# Designing a minibinder against a CGNR zinc finger protein

The target is a CGNR zinc finger domain-containing protein from Actinomycetes.

Target sequence: MRDRFRFHGGRISLAFAATWCGRYRADGYDQLAVPEDFGHWLQAAGLTVDAPPVRPAELIQARELREATYRLVHPTTRDRPGRDDIDVVNLCAGHSGLRPVLGGDARSKRILSAQPVRACLAHLALDAIDILTGSLLEHVRECARHDCSILFLDTSRAQQRRWCDMSTCGNRTKVARHRQRDRRVTSNTR

Starting binder sequence: MKMTVKIKENGNTTRIIIKPSKKQQEEIVKIAKKLGAFVDRKGDLVLIFLSIGKRKINIVLDV

Here is the predicted structure of the unmutated complex.
């Protein structure tokens, strides 16, 4: 059973990194298993109106960009950026023909291009560069649940966001702790 | 030395999930650090990020 695509990370390149589900779990899997999965992700992400056809070589490049982005922004590995990862990001960012267009509802963005998959790869690479070269990088965090590998941008005022998604990782942790306290009849320990 | 090992390939990334003994975990971490890997702890997991050439090896130690 496939999980839905996750877009709670705050930046499109972090949502892209989330397409490898469960990196630390034995049951983890890549949501981008075949070329059409990436086309569906591009549509779900709002970068294209329809899922564009994706060539096998373009899927390979998408996965390479995703993993390079993940390593470059990850709190554990970002202090020693790898040259090969920088090269992957720069290669994708150099794809020409990228043109974002405001959608008719004034609340959506599309990428116009004769080569829409390559243009979307460029868009994802440019978002990663924006994170890496600005003040945002230090706010990239990994979800606090021990078996979760989702990265998110913590823009909360006190920078205290610990979970990629409160409705999943955060609430499960809080509910379990609440039930445990109720059984033990413990004092309020916030 | 008998430990559960799961290996998954995805492009140039190899993911290895190992359920080692505590002593085996300590030895694996020492070797990983000598090889220049990033090592991090997350709950009971130890996370190792290693690069050999262009190949990336991500190891999860789950005691």
């Amino acid at each position: 059973m496939r999980d839905r695509f996750r877009f709670h990370g705050g930046r499109i390149s972090l949502a892209f990194a989330a397409t490898w589900c469960g990196r630390y779990r034995a049951d983890g899997y890549d949501q981008l298993a075949v070329p059409e999965d990436f086309g569906h992700w591009l549509q779900a992400a709002g970068l294209t109106v329809d899922a564009p056809p994706v060539r096998p070589a373009e899927l390979i490049q998408a996965r390479e960009l995703r993993e390079a982005t993940y390593r470059l922004v990850h709190p554990t590995t970002r202090d020693r950026p790898g040259r090969d990862d920088i090269d992957v990001v720069n290669l994708c960012a150099g794809h020409s023909g990228l043109r974002p267009v405001l959608g008719g509802d004034a609340r959506s963005k599309r990428i116009l291009s004769a080569q829409p998959v390559r243009a979307c790869l460029a868009h994802l690479a440019l978002d990663a560069i924006d994170i890496l070269t600005g003040s945002l990088l230090e706010h990239v965090r990994e979800c606090a649940r021990h078996d979760c590998s989702i990265l998110f941008l913590d823009t909360s005022r006190a920078q205290q966001r610990r979970w990629c998604d409160m409705s999943t990782c955060g609430n499960r942790t809080k509910v379990a702790r609440h039930r445990q306290r109720d059984r033990r009849v413990t004092s309020n320990t916030r | 030395m008998k430990m559960t090992v799961k290996i998954k390939e995805n492009g140039n990334t190899t993911r290895i999930i190992i359920k080692p003994s505590k002593k085996q975990q300590e030895e694996i971490v020492k070797i990983a650090k000598k090889l220049g890997a990033f090592v991090d702890r997350k709950g009971d997991l130890v996370l190792i990020f290693l690069s050999i050439g262009k190949r990336k090896i991500n190891i999860v130690l789950d005691v």

All structures and binding outcomes here come from computation, not experiment.

## Around target T76 and R80

The F38E+K56D variant's affinity is estimated to be far lower than that of the starting binder, which remains the working design. Originally, binder F38 rests against target T76, T77 and R80, while binder K56 lies along target R71 and forms a salt bridge with D84. An aspartate might repel that acidic partner, but the variant cannot be placed reliably enough to tell.

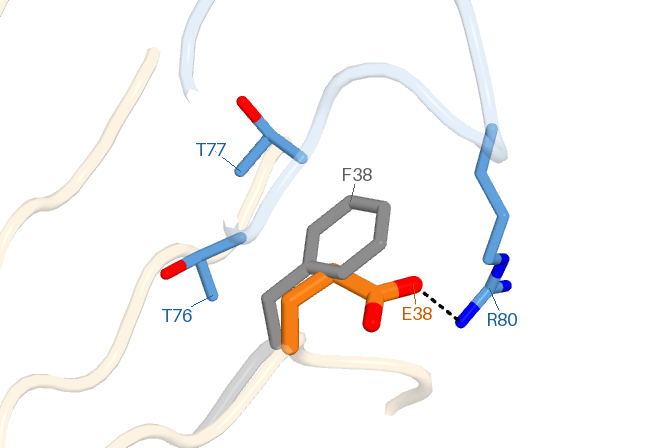
F38E is shown with the old side chain in gray, the new one in orange, and target T76, T77 and R80 in blue. In every panel, a dashed line is a polar contact in that particular model; the discussion ignores those that don't recur across predictions.

With K8R+F38S+D40Y, the predicted association seems to deteriorate. Binder R8 loses the lysine's hydrogen bond to target G28, and the small serine only grazes target T76 and T77. Binder Y40 trades a hydrogen bond to target T76 for added packing on H74. The salt bridge from binder K56 to target D84 also disappears, which may contribute.

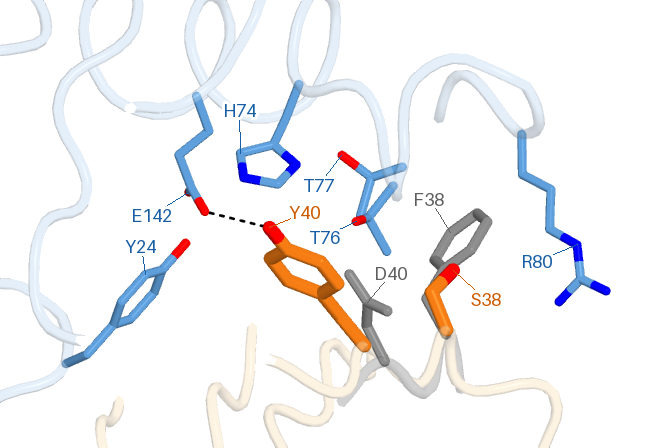
F38S+D40Y is shown near target H74, T76, T77 and R80.

## Along the target's W20–A26 loop

T13F+I17F+L47V likely favors complex formation in the model and becomes the working design. Binder F17 keeps the isoleucine's contacts with target R25 and A26 and adds Y24, against which binder V47 still fits. Binder position 13 stays at the margin. The ring's broader surface at 17 is a plausible source of the gain, although no edit is isolated.

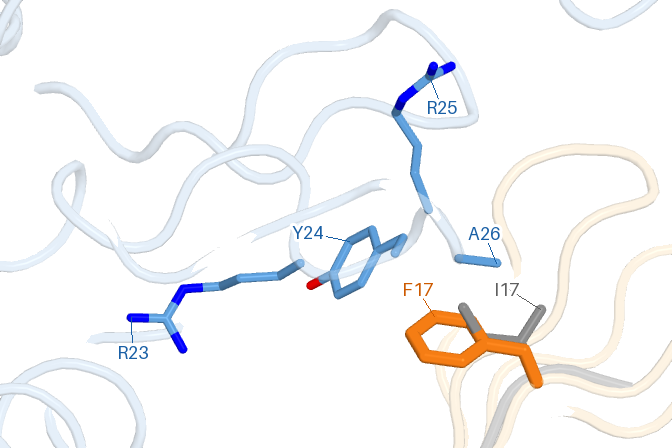
I17F is shown with target R23 through A26, the old binder overlaid on the new pose.

The F38E+N58L variant's affinity is estimated to be higher than the working design's, and both edits carry forward. Binder E38 gives up packing on target T76 but forms a salt bridge with R80. Binder L58 nestles against target R23 and Y24, where asparagine had no lasting contact. Either could help, and the tolerance of F38E here casts suspicion on K56D in the first variant.

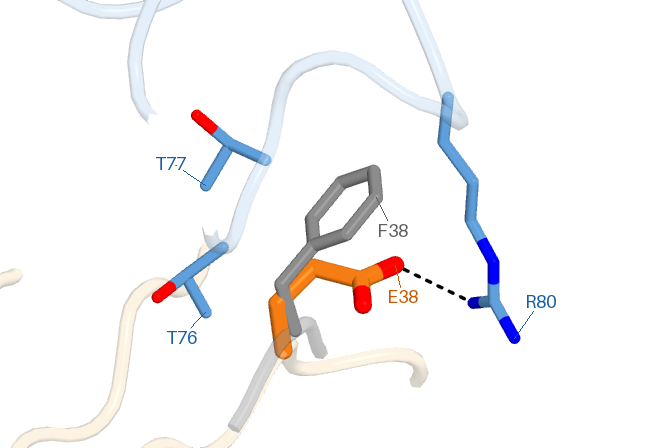
F38E is shown beside target T76, T77 and R80.

With F13I+D62E, the modelled association seems to hold, and the working design is unchanged. Binder F13 by now leans on target W20; isoleucine preserves that contact and adds target E67. Neither acid at binder position 62 engages the target steadily. Both edits conserve broad chemical character, which may explain the similar result.

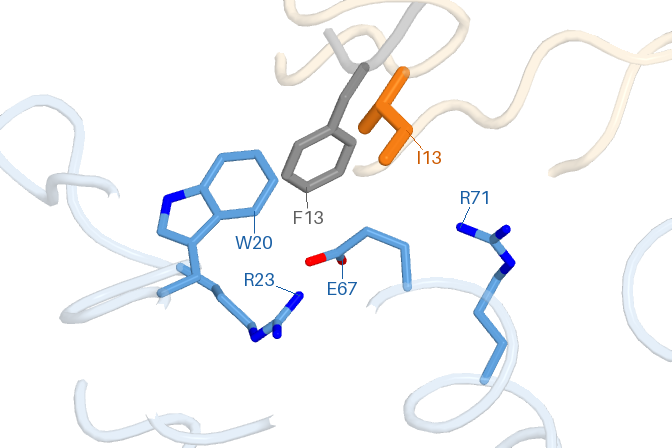
F13I is shown among target W20, R23, E67 and R71.

R15Q+F17I+L58N is predicted to strongly disfavor complex formation. Binder R15 lies against target W20 and R23 and hydrogen-bonds to the backbone of G22, R23 and R25; the shorter glutamine retains only the bond to R23. Binder I17 merely brushes this loop, and N58 disengages. Loosening several holds on the same loop probably accounts for the loss.

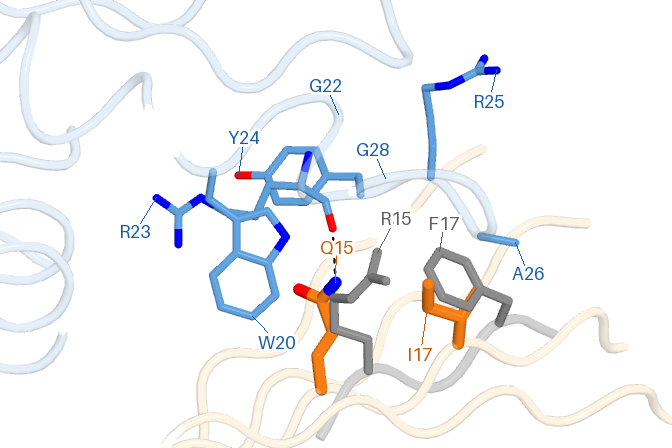
R15Q+F17I is shown along target W20, G22 through A26, and G28.

## Around the binder's third and fourth strands

The L45H+V47Y+K56D variant's affinity is estimated to be far lower, and no dependable complex emerges. In the working design, binder L45 meets target H146 and D147, binder V47 meets target Y24, and binder K56 pairs with target D84. Charge reversal is again suspect, though a polar histidine or bulky tyrosine could also interfere.

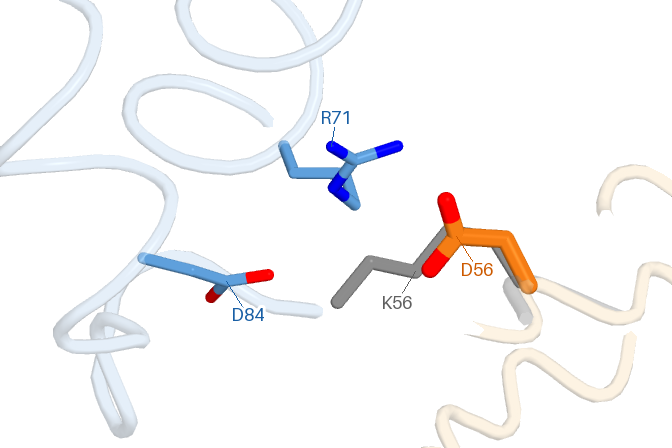
K56D is shown with target R71 and D84, the variant overlaid on the earlier design's pose.

With V39L+F49T+V63A, the predicted association deteriorates sharply, leaving the binder's placement uncertain. Binder F49 normally spans target H74, T76 and T77, whereas binder V39 scarcely reaches the target and V63 makes no steady contact. Threonine cannot cover the area of a phenyl ring, making F49T the likeliest cause.

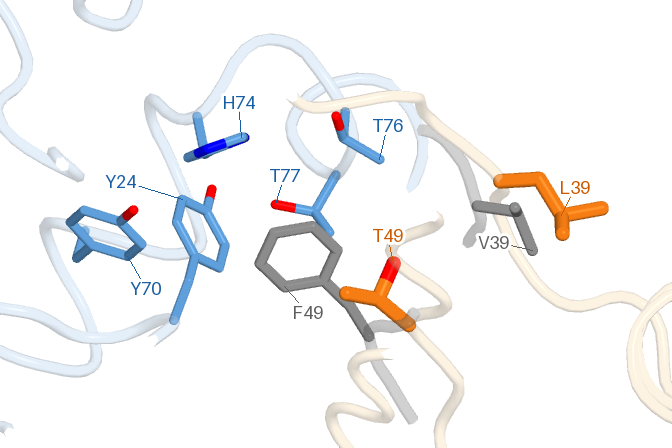
F49T+V39L is shown near target Y24, H74, T76 and T77.

K8L+L45Q+F49Y likely disfavors complex formation, by a large computed margin. Binder L8 has less contact with target A26 than lysine does. Binder Q45 abandons the leucine's partners, target H146 and D147, for a hydrogen bond to the Y24 backbone. Binder Y49 also bonds to target Y24 but loses H74. New hydrogen bonds need not repay lost packing, since polar groups must shed water to form them.

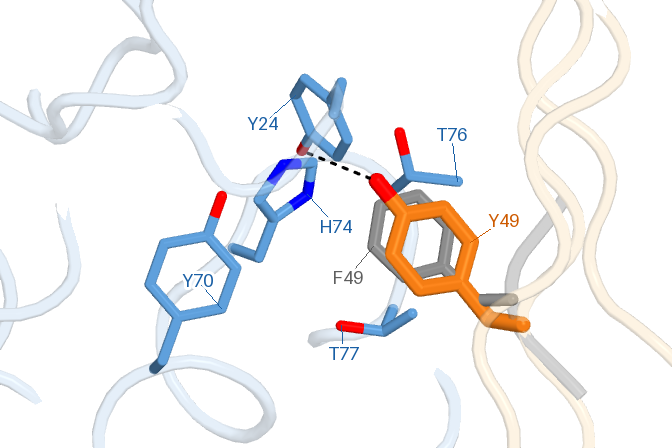
F49Y is shown among target Y24, Y70, H74, T76 and T77.

The A37G+E38A+D62K variant's affinity is estimated to be higher, making it the working design. Binder A38 surrenders the salt bridge to target R80 and settles against T76. Target R80 instead hydrogen-bonds to the backbone of binder G36 and G37, while binder position 62 remains unengaged. Glycine's flexibility and a smaller neighbor may together let the backbone approach the arginine.

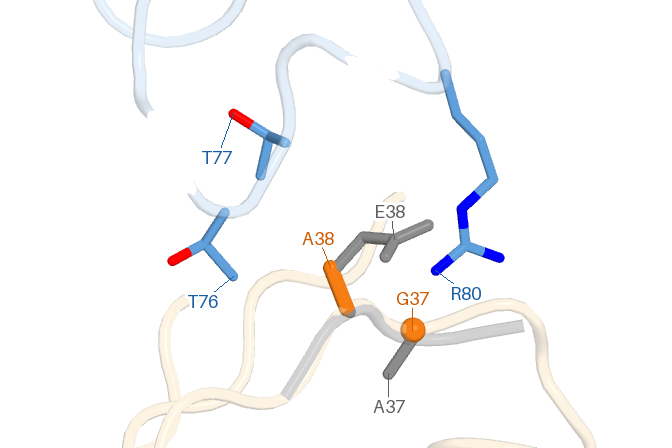
E38A+A37G is shown beside target T76, T77 and R80.

## The binder's first and second strands

With K6Y+K8L, the modelled association seems to deteriorate greatly. Beforehand, binder K6 skims target A26 and binder K8 rests on it. The replacements meet target P56 and I60 in a shifted pose, and binder R15 loses its hold on target W20, R23 and R25. The added hydrophobic surface may encourage a poorer docking arrangement.

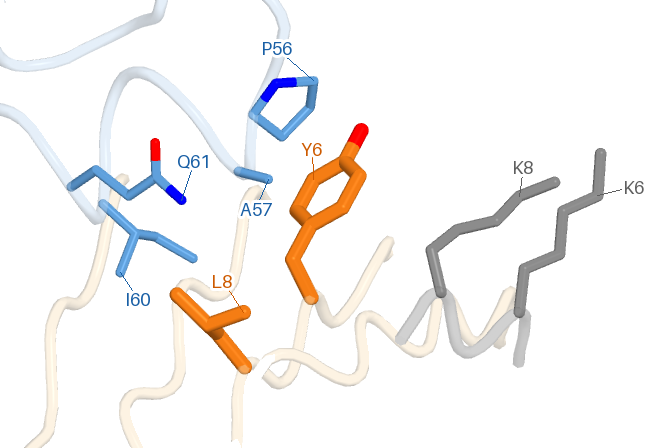
K6Y+K8L is shown with target P56, A57, I60 and Q61, the old binder overlaid on the new pose.

N10K+F17E+F49V is expected to strongly disfavor complex formation and yields no trustworthy pose. Binder N10 is peripheral, but binder F17 covers target Y24 through A26, and binder F49 covers target Y24, H74, T76 and T77. Replacing these rings with an acid and a small branched side chain probably dismantles the hydrophobic cluster around target Y24.

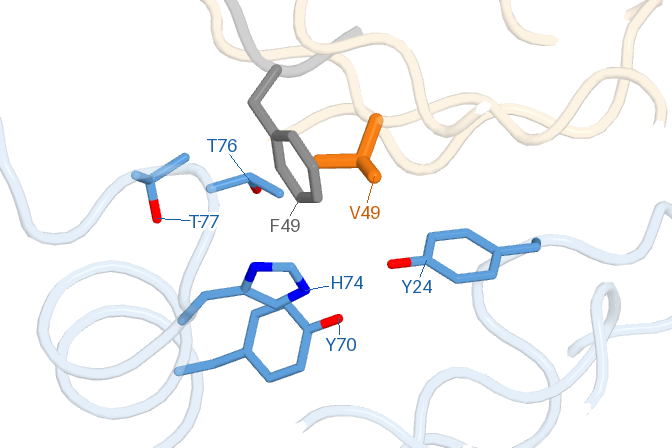
F49V is shown near target Y24, H74, T76 and T77.

The F17H+L58R variant's affinity is estimated to be far lower than the working design's. Binder H17 hydrogen-bonds to the backbone of target Y24 and R25 but lacks the phenylalanine's packing on Y24. Binder R58 keeps the leucine's partners and bonds to the backbone of target R23, yet brings positive charge beside that arginine. Repulsion and reduced nonpolar contact may outweigh the new bonds.

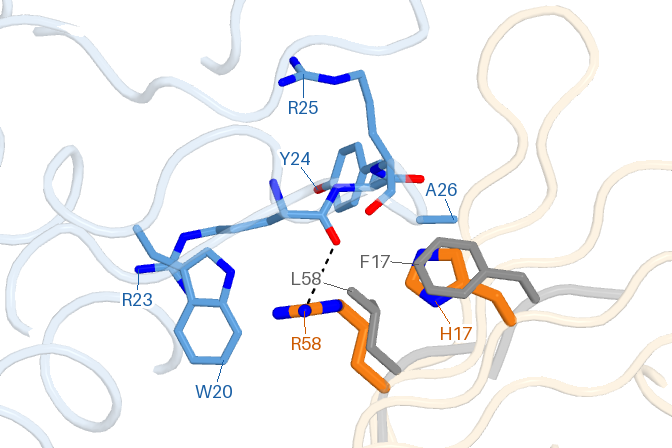
F17H+L58R is shown along target W20 and R23 through A26.

## The target's E142–C148 segment and Y24 region

With N10M+K42V+L58Q, the predicted association deteriorates severely, and no clear binding mode remains. Binder K42 ordinarily forms a salt bridge with target E142 and hydrogen-bonds to the backbone of C143, R145 and C148. Valine's side chain can do neither. This loss is a likely cause, though glutamine may also weaken the packing of binder position 58 on target R23 and Y24.

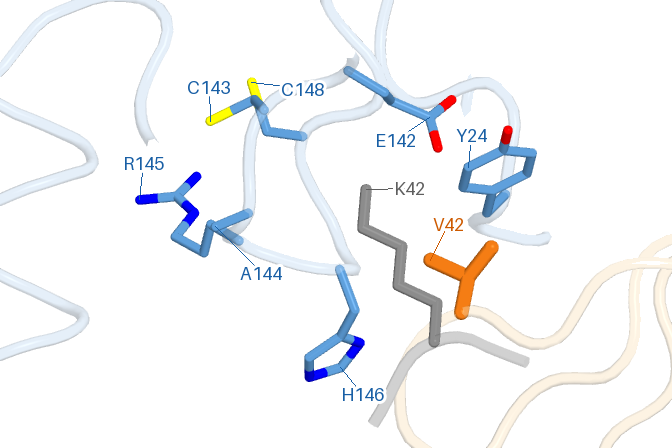
K42V is shown with target Y24, E142 through H146, and C148.

F17I+Q25R+A38Q likely disfavors complex formation in the model, so the working design stands. Binder I17 loses contact with target Y24, and binder position 25 stays outside the interface. Binder Q38 bonds to the backbone of target T76 and reaches T77 and R80, but the bond from binder G37 to target R80 disappears. Either loss could contribute.

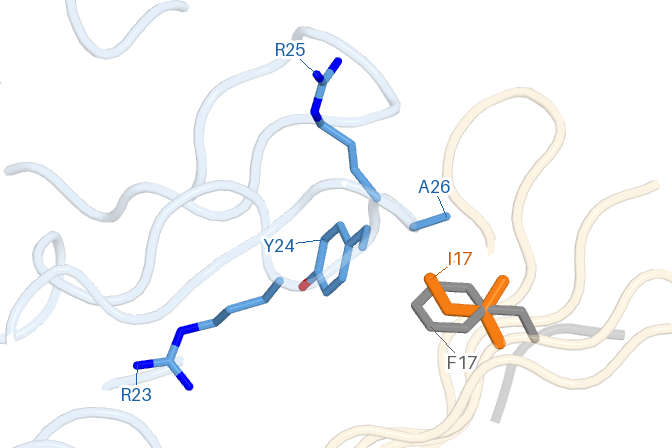
F17I is shown beside target R23, Y24, R25 and A26.

## The interface as a whole

The best design carries T13F+I17F+A37G+F38A+L47V+N58L+D62K. It is predicted to bind far better than the starting binder, through a confidently modelled interface.

Final binder sequence: MKMTVKIKENGNFTRIFIKPSKKQQEEIVKIAKKLGGAVDRKGDLVVIFLSIGKRKILIVLKV

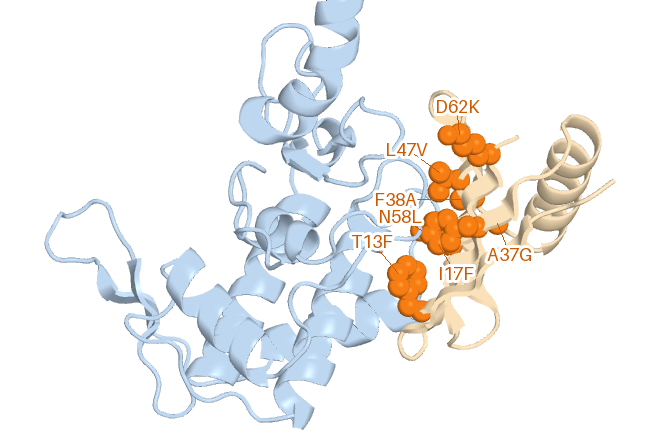
The final complex shows the target in pale blue, the binder in pale orange, and side chains that differ from the start as orange spheres.

The predictions favor surrounding target Y24 with nonpolar binder side chains: phenylalanines at 17 and 49, leucine at 58, and valines at 47 and 60. They also favor long, positively charged anchors, with binder R15 on the backbone of the target's R23–G28 loop, binder K42 at target E142 and the nearby backbone, and binder K56 at target D84. Small residues at binder positions 37 and 38 appear to suit backbone bonding to target R80, while binder positions 13 and 62 seem permissive.

Because edits come in groups, these individual roles remain inferences. The predictions argue against variants that shorten the binder's anchors, reverse the charge at 56, place leucine at 8, or put smaller or more polar side chains at 17, 49 or 58, even when new hydrogen bonds result.